A nanobody against the plasmid stabilization protein ParE

The nanobody covered a mostly helical face of ParE, where a hydrophobic patch lay among arginines and acidic side chains. All structures and binding outcomes here were computed predictions, not measurements.

Target sequence: MRIVWTVCARQKRDQAIEYVAQESLRPAFNQLNEIELQADRLLEHPNMGRPGKIRGTRELVIRHTPFIIGCRVKGDVVQIVRFLHGAQNR

Starting nanobody: EVQLVESGGGVVQPGGSLRLSCAASGFTSDRYAMYWYRQAAGIERELIATINTDGFKLYVDSVKGRFTISRDNSENTMYLQMNSLRAEDTGLYYCARPDGSNAYYSYWGQGTLVTVSS

Predicted complex (target, then binder):
């Protein structure tokens, strides 16, 4: 299994990280690192997190960041389909 | 065992270019974000560039537009192309990899020295 980001989710992640970097570079690096490491756990535990708002998806809250990712299993791939800021979503 | 070995440092004139390499072993480098740091004498290490697992790149303002981070997955090697070098770029350059979800415990190489002097 492997992780694949949709273009939309990747663009939103990158935009959020660039925004954080404008204020402070170290938190931006740390948050990007957290996102990647915690998303990688979906390879061993693809059903972790909670049921997502979109049918057939799950949401993973990224610890130590304000971010949430939405994902689904599609064949041999865990696809990251959503990226959002938790304060804006809840 | 995770190992990182930097190379490609040297002495160059202002305005010159260098390409640094970071050879990785003990892990697959495209599975991790990778970092470049530099350290001038008497100053703390400064994080200057990162490349994540899908190629997103982030730079500090002082090197943006002059330095380019890249990765060759077939060689398990990360690079830093340094153009338009300035005297203030002089220092010891390290590559690094994060240590799990705790960014404070990065794996480090031994560094490669870059000297920019006329």
């Amino acid at each position: 299994m492997r992780i694949v980001w949709t273009v939309c989710a990747r663009q939103k992640r990158d935009q959020a990280i660039e925004y954080v970097a404008q204020e402070s570079l170290r938190p931006a690096f740390n948050q990007l690192n957290e996102i990647e490491l915690q998303a990688d756990r979906l390879l061993e535990h693809p059903n972790m997190g909670r049921p997502g708002k979109i049918r057939g998806t799950r949401e993973l809250v990224i610890r130590h960041t304000p971010f949430i990712i939405g994902c689904r299993v599609k064949g041999d791939v865990v696809q990251i389909v959503r990226f959002l800021h938790g304060a804006q979503n809840r | 065992e995770v190992q990182l070995v930097e190379s490609g440092g040297g002495v160059v004139q202002p305005g010159g270019s260098l390409r640094l390499s970071c050879a990785a072993s003990g892990f697959t480098s495209d599975r991790y974000a990778m970092y470049w740091y530099r350290q001038a004498a008497g100053i703390e290490r400064e994080l200057i560039a990162t490349i994540n697992t899908d190629g997103f790149k982030l730079y500090v303002d002082s090197v943006k537009g002059r330095f380019t981070i890249s990765r060759d997955n077939s060689e398990n090697t990360m690079y830093l192309q340094m153009n338009s070098l300035r005297a203030e770029d002089t220092g010891l350059y390290y590559c690094a990899r994060p240590d799990g979800s705790n960014a404070y415990y990065s794996y480090w190489g031994q560094g490669t020295l870059v000297t920019v002097s006329s």

Numbering runs sequentially along each chain, not by an antibody scheme, and residues belong to the nanobody unless assigned to the target. Initially, Y35, L47, T50 and L58 surrounded target F29. In CDR2, N52 and T53 hydrogen-bonded to target E36, and D54 formed a salt bridge with target R13. Each design was made from the baseline, the best sequence up to that point.

1. Next to the starting baseline, the L58R and S101T design was predicted to bind far worse. L58 had rested against target L25 and F29, while S101 had no stable contact. The mutant could not be placed reliably, but a charge in that hydrophobic patch was a plausible cause.

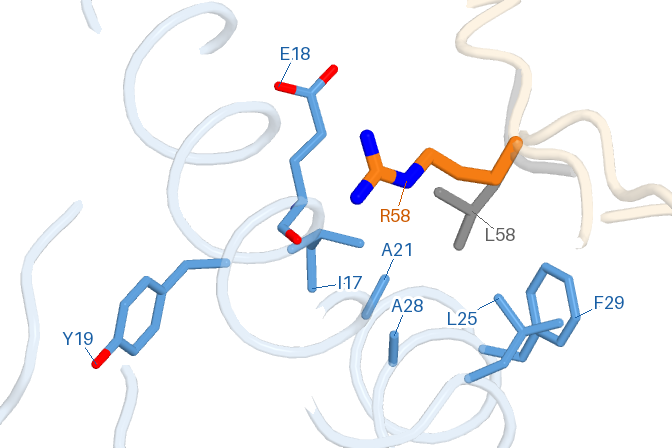
L58R overlaid on the earlier pose near target L25 and F29, with the old side chain gray, the new one orange and target residues blue. Each close-up shows one of several predicted models, with close polar atoms joined by dashes; the text follows the consensus of the predictions, so the two can differ.

2. With N52F and P98S, modelled binding was worse. N52 had hydrogen-bonded to target E36, and P98 had touched target N33. Phenylalanine cannot supply that bond, though without a dependable pose neither mutation could be singled out.

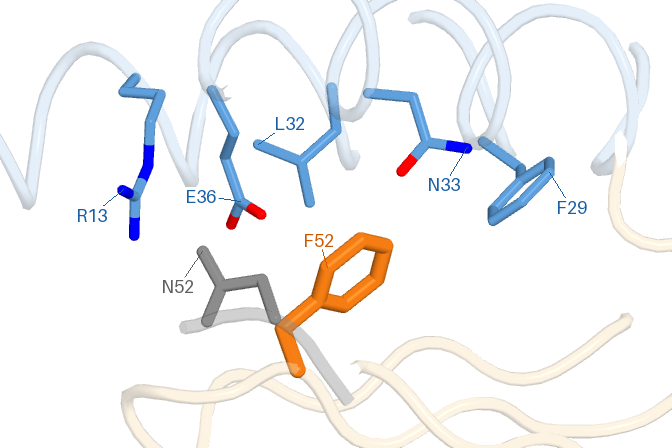
N52F near target L32, N33 and E36.

3. The computed effect of G100R and S101K was negligible, so neither was kept. Where glycine had grazed target L37, R100 lay against it and formed a salt bridge with target D40, while K101 found no lasting partner. Exposed salt bridges often barely repay the cost of shedding water, which may have applied here.

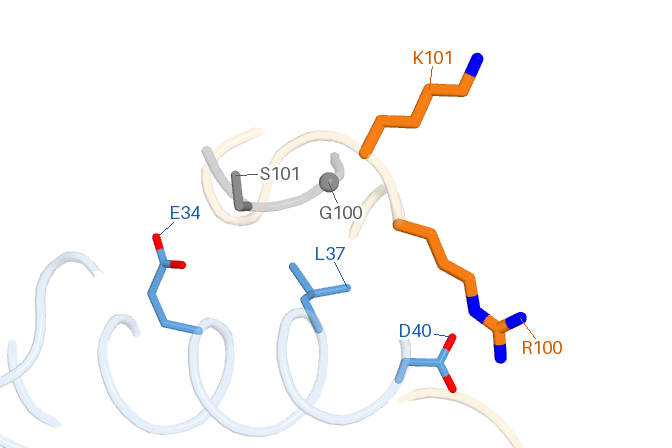
G100R and S101K with target E34, L37 and D40.

4. Compared with the baseline, the F56Y and S101L design was predicted to bind worse. F56 had nestled among target D14, I17, E18 and L32. An added hydroxyl may have suited this partly hydrophobic site poorly, but no trustworthy pose emerged to support that idea.

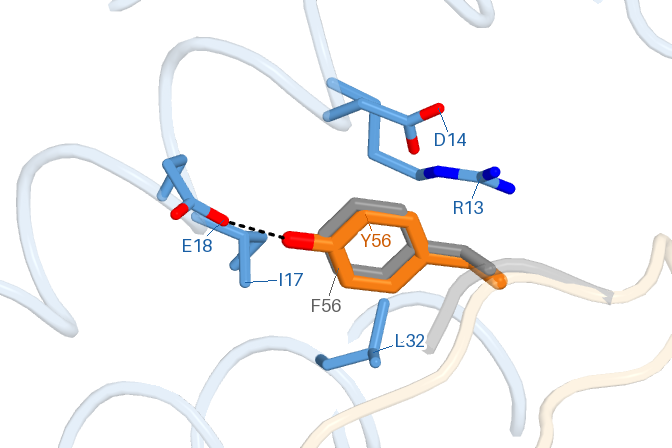
F56Y among target D14, I17, E18 and L32.

5. Under P98T and S101T, expected binding was about the same, and the baseline stood. In CDR3, T98 only brushed target N33, where proline had packed, and T101 skimmed target L37 and R41. Such marginal contacts suggested that little depended on either change.

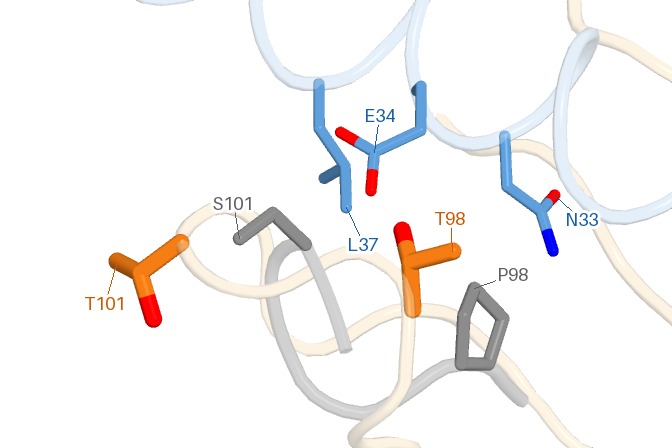
P98T and S101T with target N33, E34 and L37.

6. R31Y and A33I improved predicted binding, and both entered the baseline. In CDR1, R31 had lacked a steady partner, whereas Y31 lay against target I3, E36, A39 and D40 and hydrogen-bonded to target W5 and E36. I33 packed against target L32 and E36, where alanine had hardly reached the surface. Both probably filled unused space, although their contributions were not separated.

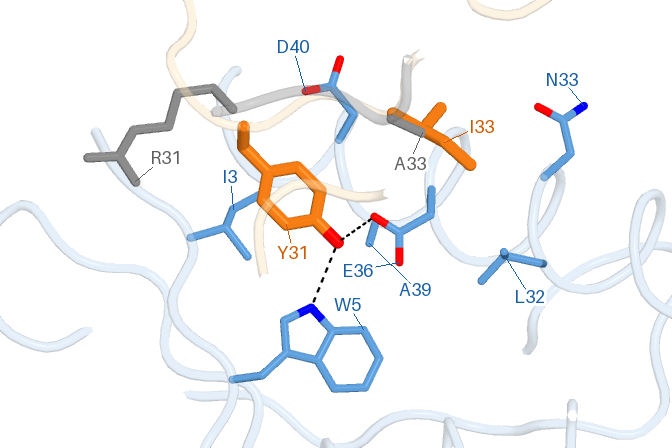
R31Y and A33I near target I3, W5, L32 and E36, with the old binder overlaid on the new pose.

7. Against this new baseline, the Y31E and Y104V design was predicted to bind worse. E31 kept none of the tyrosine's contacts, and V104 lost a glancing touch on target R63 and H64. Losing the ring and bringing negative charge toward target E36 and D40 seemed the likelier explanation.

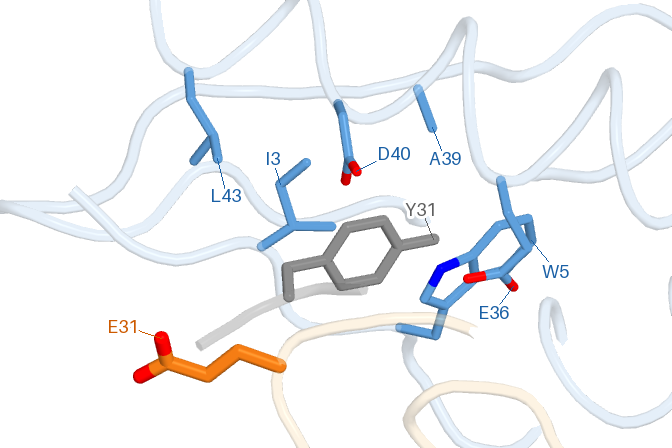
Y31E near target W5, E36 and D40.

8. With I33L and D54Y, modelled binding was far worse. Y54 gave up target R10 and the salt bridge to target R13, touching target E36 instead. L33 shifted from target E36 to N33, and Y31 lost its hydrogen bonds, suggesting that the disturbance spread beyond the mutated sites.

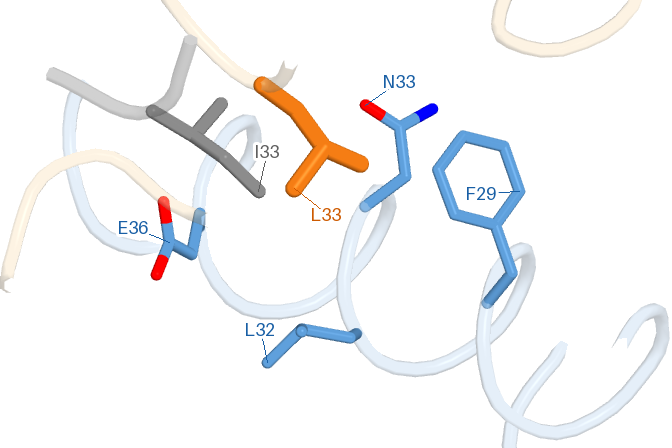
I33L beside target L32, N33 and E36.

9. D54E and P98R greatly reduced computed binding. E54 preserved the salt bridge to target R13, and R98 added target N33 to the proline's contact with target L37. These contacts did not explain the drop, although Y31 parted from target I3 and A39, perhaps because the longer side chains shifted the nanobody.

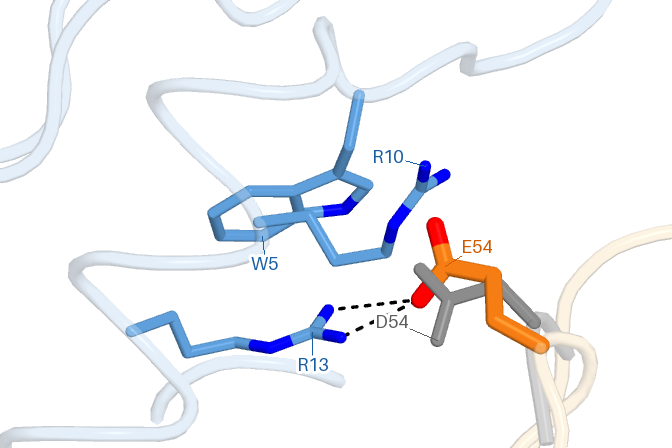
D54E with target W5, R10 and R13.

10. Relative to the baseline, the I33L and L58Q design was predicted to bind worse. L58 had covered target I17, A28, F29 and L32, but polar Q58 reached only target L25. L33 traded target E36 for target F29 and N33, and Y31 lost part of its hold. Poorer hydrophobic coverage or altered branching could have been responsible.

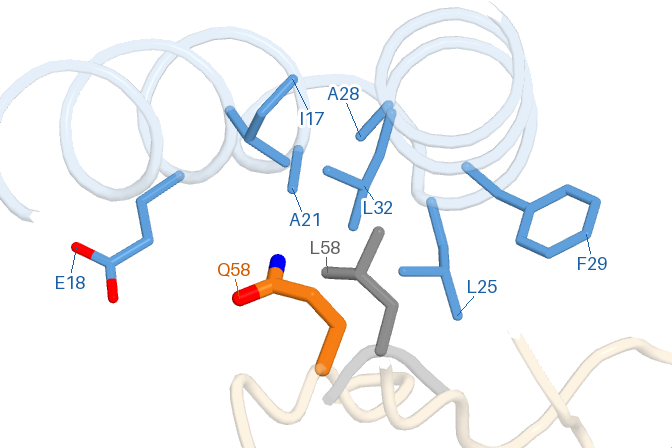
L58Q near target I17, L25, A28 and F29.

11. Under M34L and T53S, expected binding was better, and both were carried forward. T53 had by now only grazed target E36, whereas S53 hydrogen-bonded to it, although Y31 lost its own bond to that glutamate. Removing a methyl group may have let the hydroxyl approach more easily. Position 34 made no steady target contact in either form, so any contribution was presumably indirect.

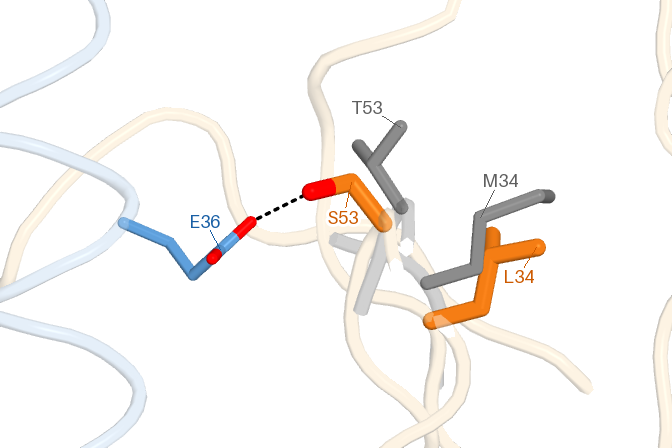
T53S and M34L with target E36.

12. Y32W and D54S weakened predicted binding. W32 lost the tyrosine's faint contact with target E36. S54 left target R10 and replaced the salt bridge to target R13 with a hydrogen bond, probably a poor substitute for a carboxylate beside these arginines.

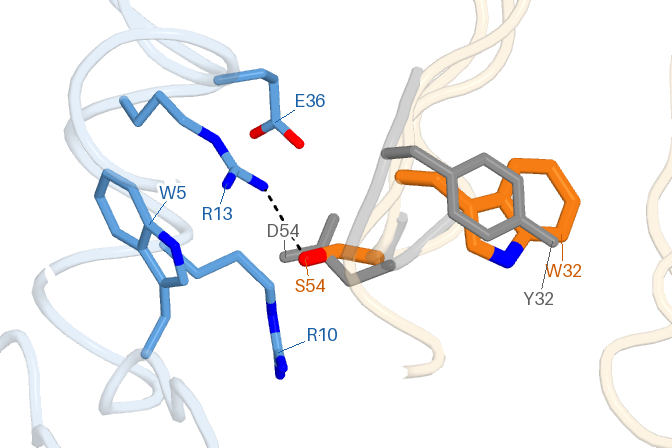
D54S and Y32W with target R10, R13 and E36.

13. Next to the baseline, the I33L and D54K design was predicted to bind far worse. I33 had touched target L32 and E36, and D54 had faced target R10 and R13. Repulsion between lysine and those arginines was a reasonable inference, but the mutant had no reliable pose and leucine may have contributed.

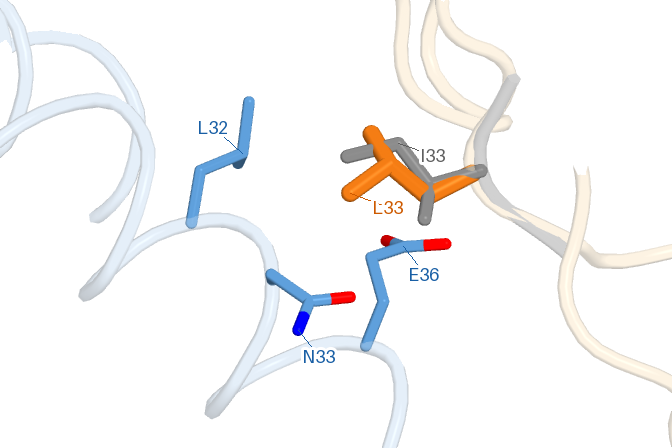
I33L overlaid on the earlier pose beside target L32, N33 and E36.

14. With Y31R and I33A, which restored the starting residues, modelled binding was worse. R31 formed a salt bridge with target D40 but surrendered the ring's broad packing and its bond to target W5. A33 scarcely reached target E36. The new charge pair apparently could not replace the close fit of tyrosine and isoleucine.

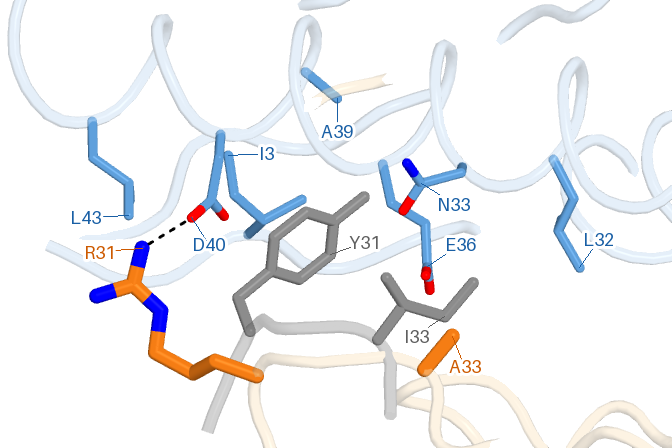
Y31R and I33A with target I3, L32, E36 and D40.

15. Y31R and S101R left computed binding comparable to the baseline and were not kept. R31 retained only target I3. Where S101 had hydrogen-bonded to target E34, R101 formed a salt bridge with it and a hydrogen bond to target H64. Gains in CDR3 may have offset losses in CDR1, or Y31 may have mattered less with I33 present.

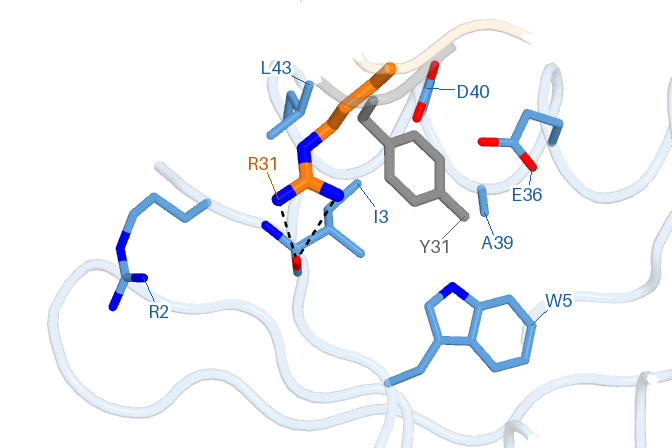
Y31R near target I3, W5 and D40.

16. Compared with the baseline, the D30N and A103P design was predicted to bind better, and it became the new baseline. Neither position touched the target steadily before or after, and Y35 lost its hold on target N33, so the contacts did not explain the gain. Proline might have stiffened CDR3, or removing a negative charge might have helped near an acidic surface.

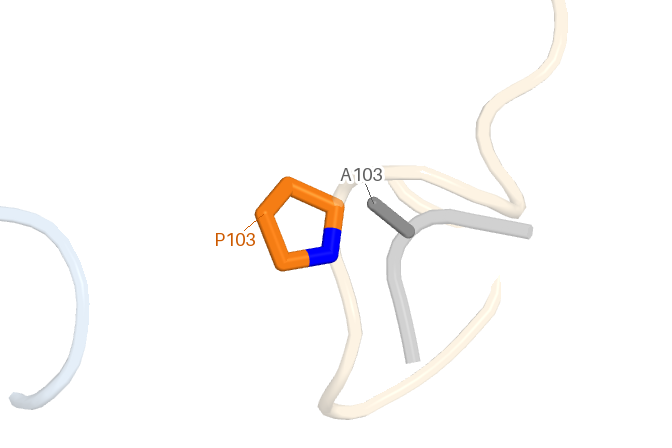
A103P, with no target residue close enough to draw.

17. Under S29L and F56Y, expected binding was far worse. L29 lost the serine's light contacts with target D40 and L43. Y56 gained a hydrogen bond to target E18, but Y31 lost contacts with target I3, W5 and E36. As in design 4, suspicion fell on the added hydroxyl, though F56Y was never tested alone.

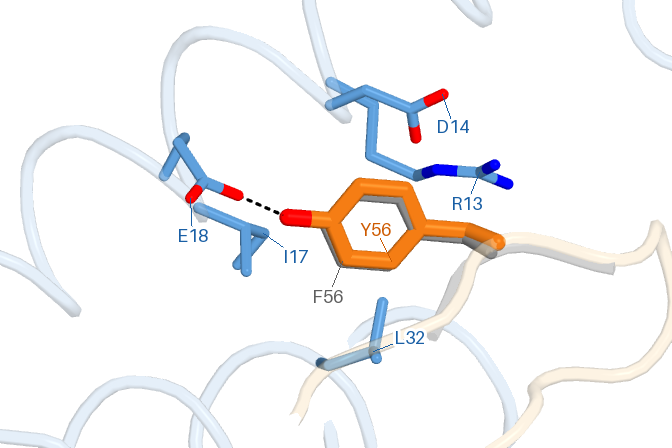
F56Y beside target D14, I17, E18 and L32.

18. L58V and S101W sharply reduced predicted binding. The shorter V58 kept target F29 but no longer reached target I17 or A28. W101 lay against target E34 without the serine's hydrogen bond, and the backbone bond between S53 and target E36 disappeared. Since position 101 had tolerated other substitutions, lost hydrophobic reach seemed the likelier cause.

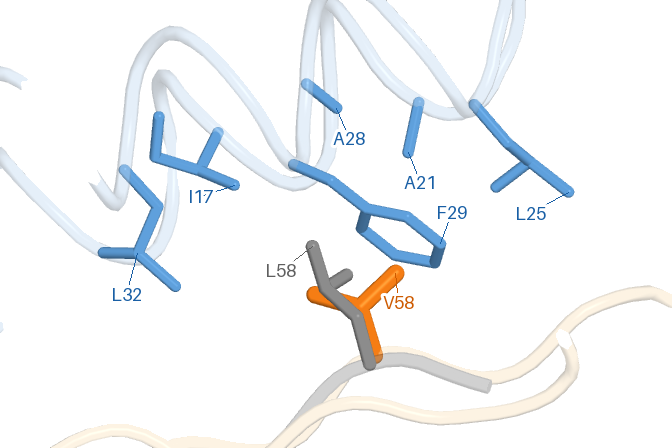
L58V near target I17, A28 and F29.

Design 16 was the best overall, carrying D30N, R31Y, A33I, M34L, T53S and A103P. It was predicted to bind far better than the start, with a confidently modelled interface.

Final nanobody: EVQLVESGGGVVQPGGSLRLSCAASGFTSNYYILYWYRQAAGIERELIATINSDGFKLYVDSVKGRFTISRDNSENTMYLQMNSLRAEDTGLYYCARPDGSNPYYSYWGQGTLVTVSS

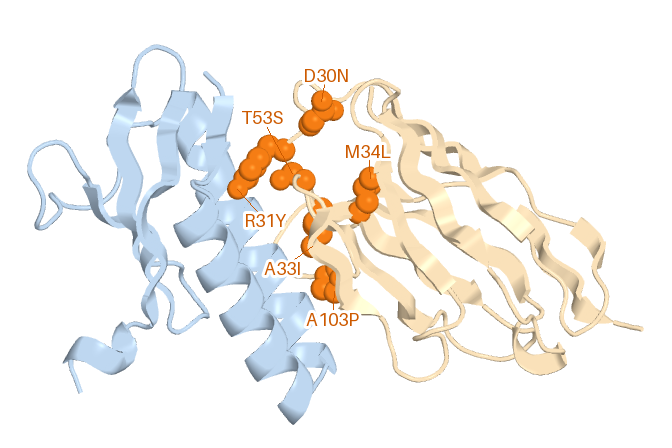
The final complex, with the target pale blue, the binder pale orange and side chains that differ from the start as orange spheres.

The predictions favored hydrophobic cover over target I17, L25, F29 and L32, supplied by I33, L47, T50, F56, L58 and V60. Around that patch they favored tyrosine at 31 reaching target I3 and W5, a small hydroxyl side chain at 53 for target E36, and aspartate at 54 beside target R10 and R13. CDR3, which met target N33 and E34, appeared more tolerant at 100 and 101.

Because mutations came in pairs, each single-site preference remained an inference. On that footing, the predictions argued against a charged, polar or shorter residue at 58, tyrosine at 56, leucine at 33, glutamate at 31, and every replacement tried for D54, even one that kept its charge.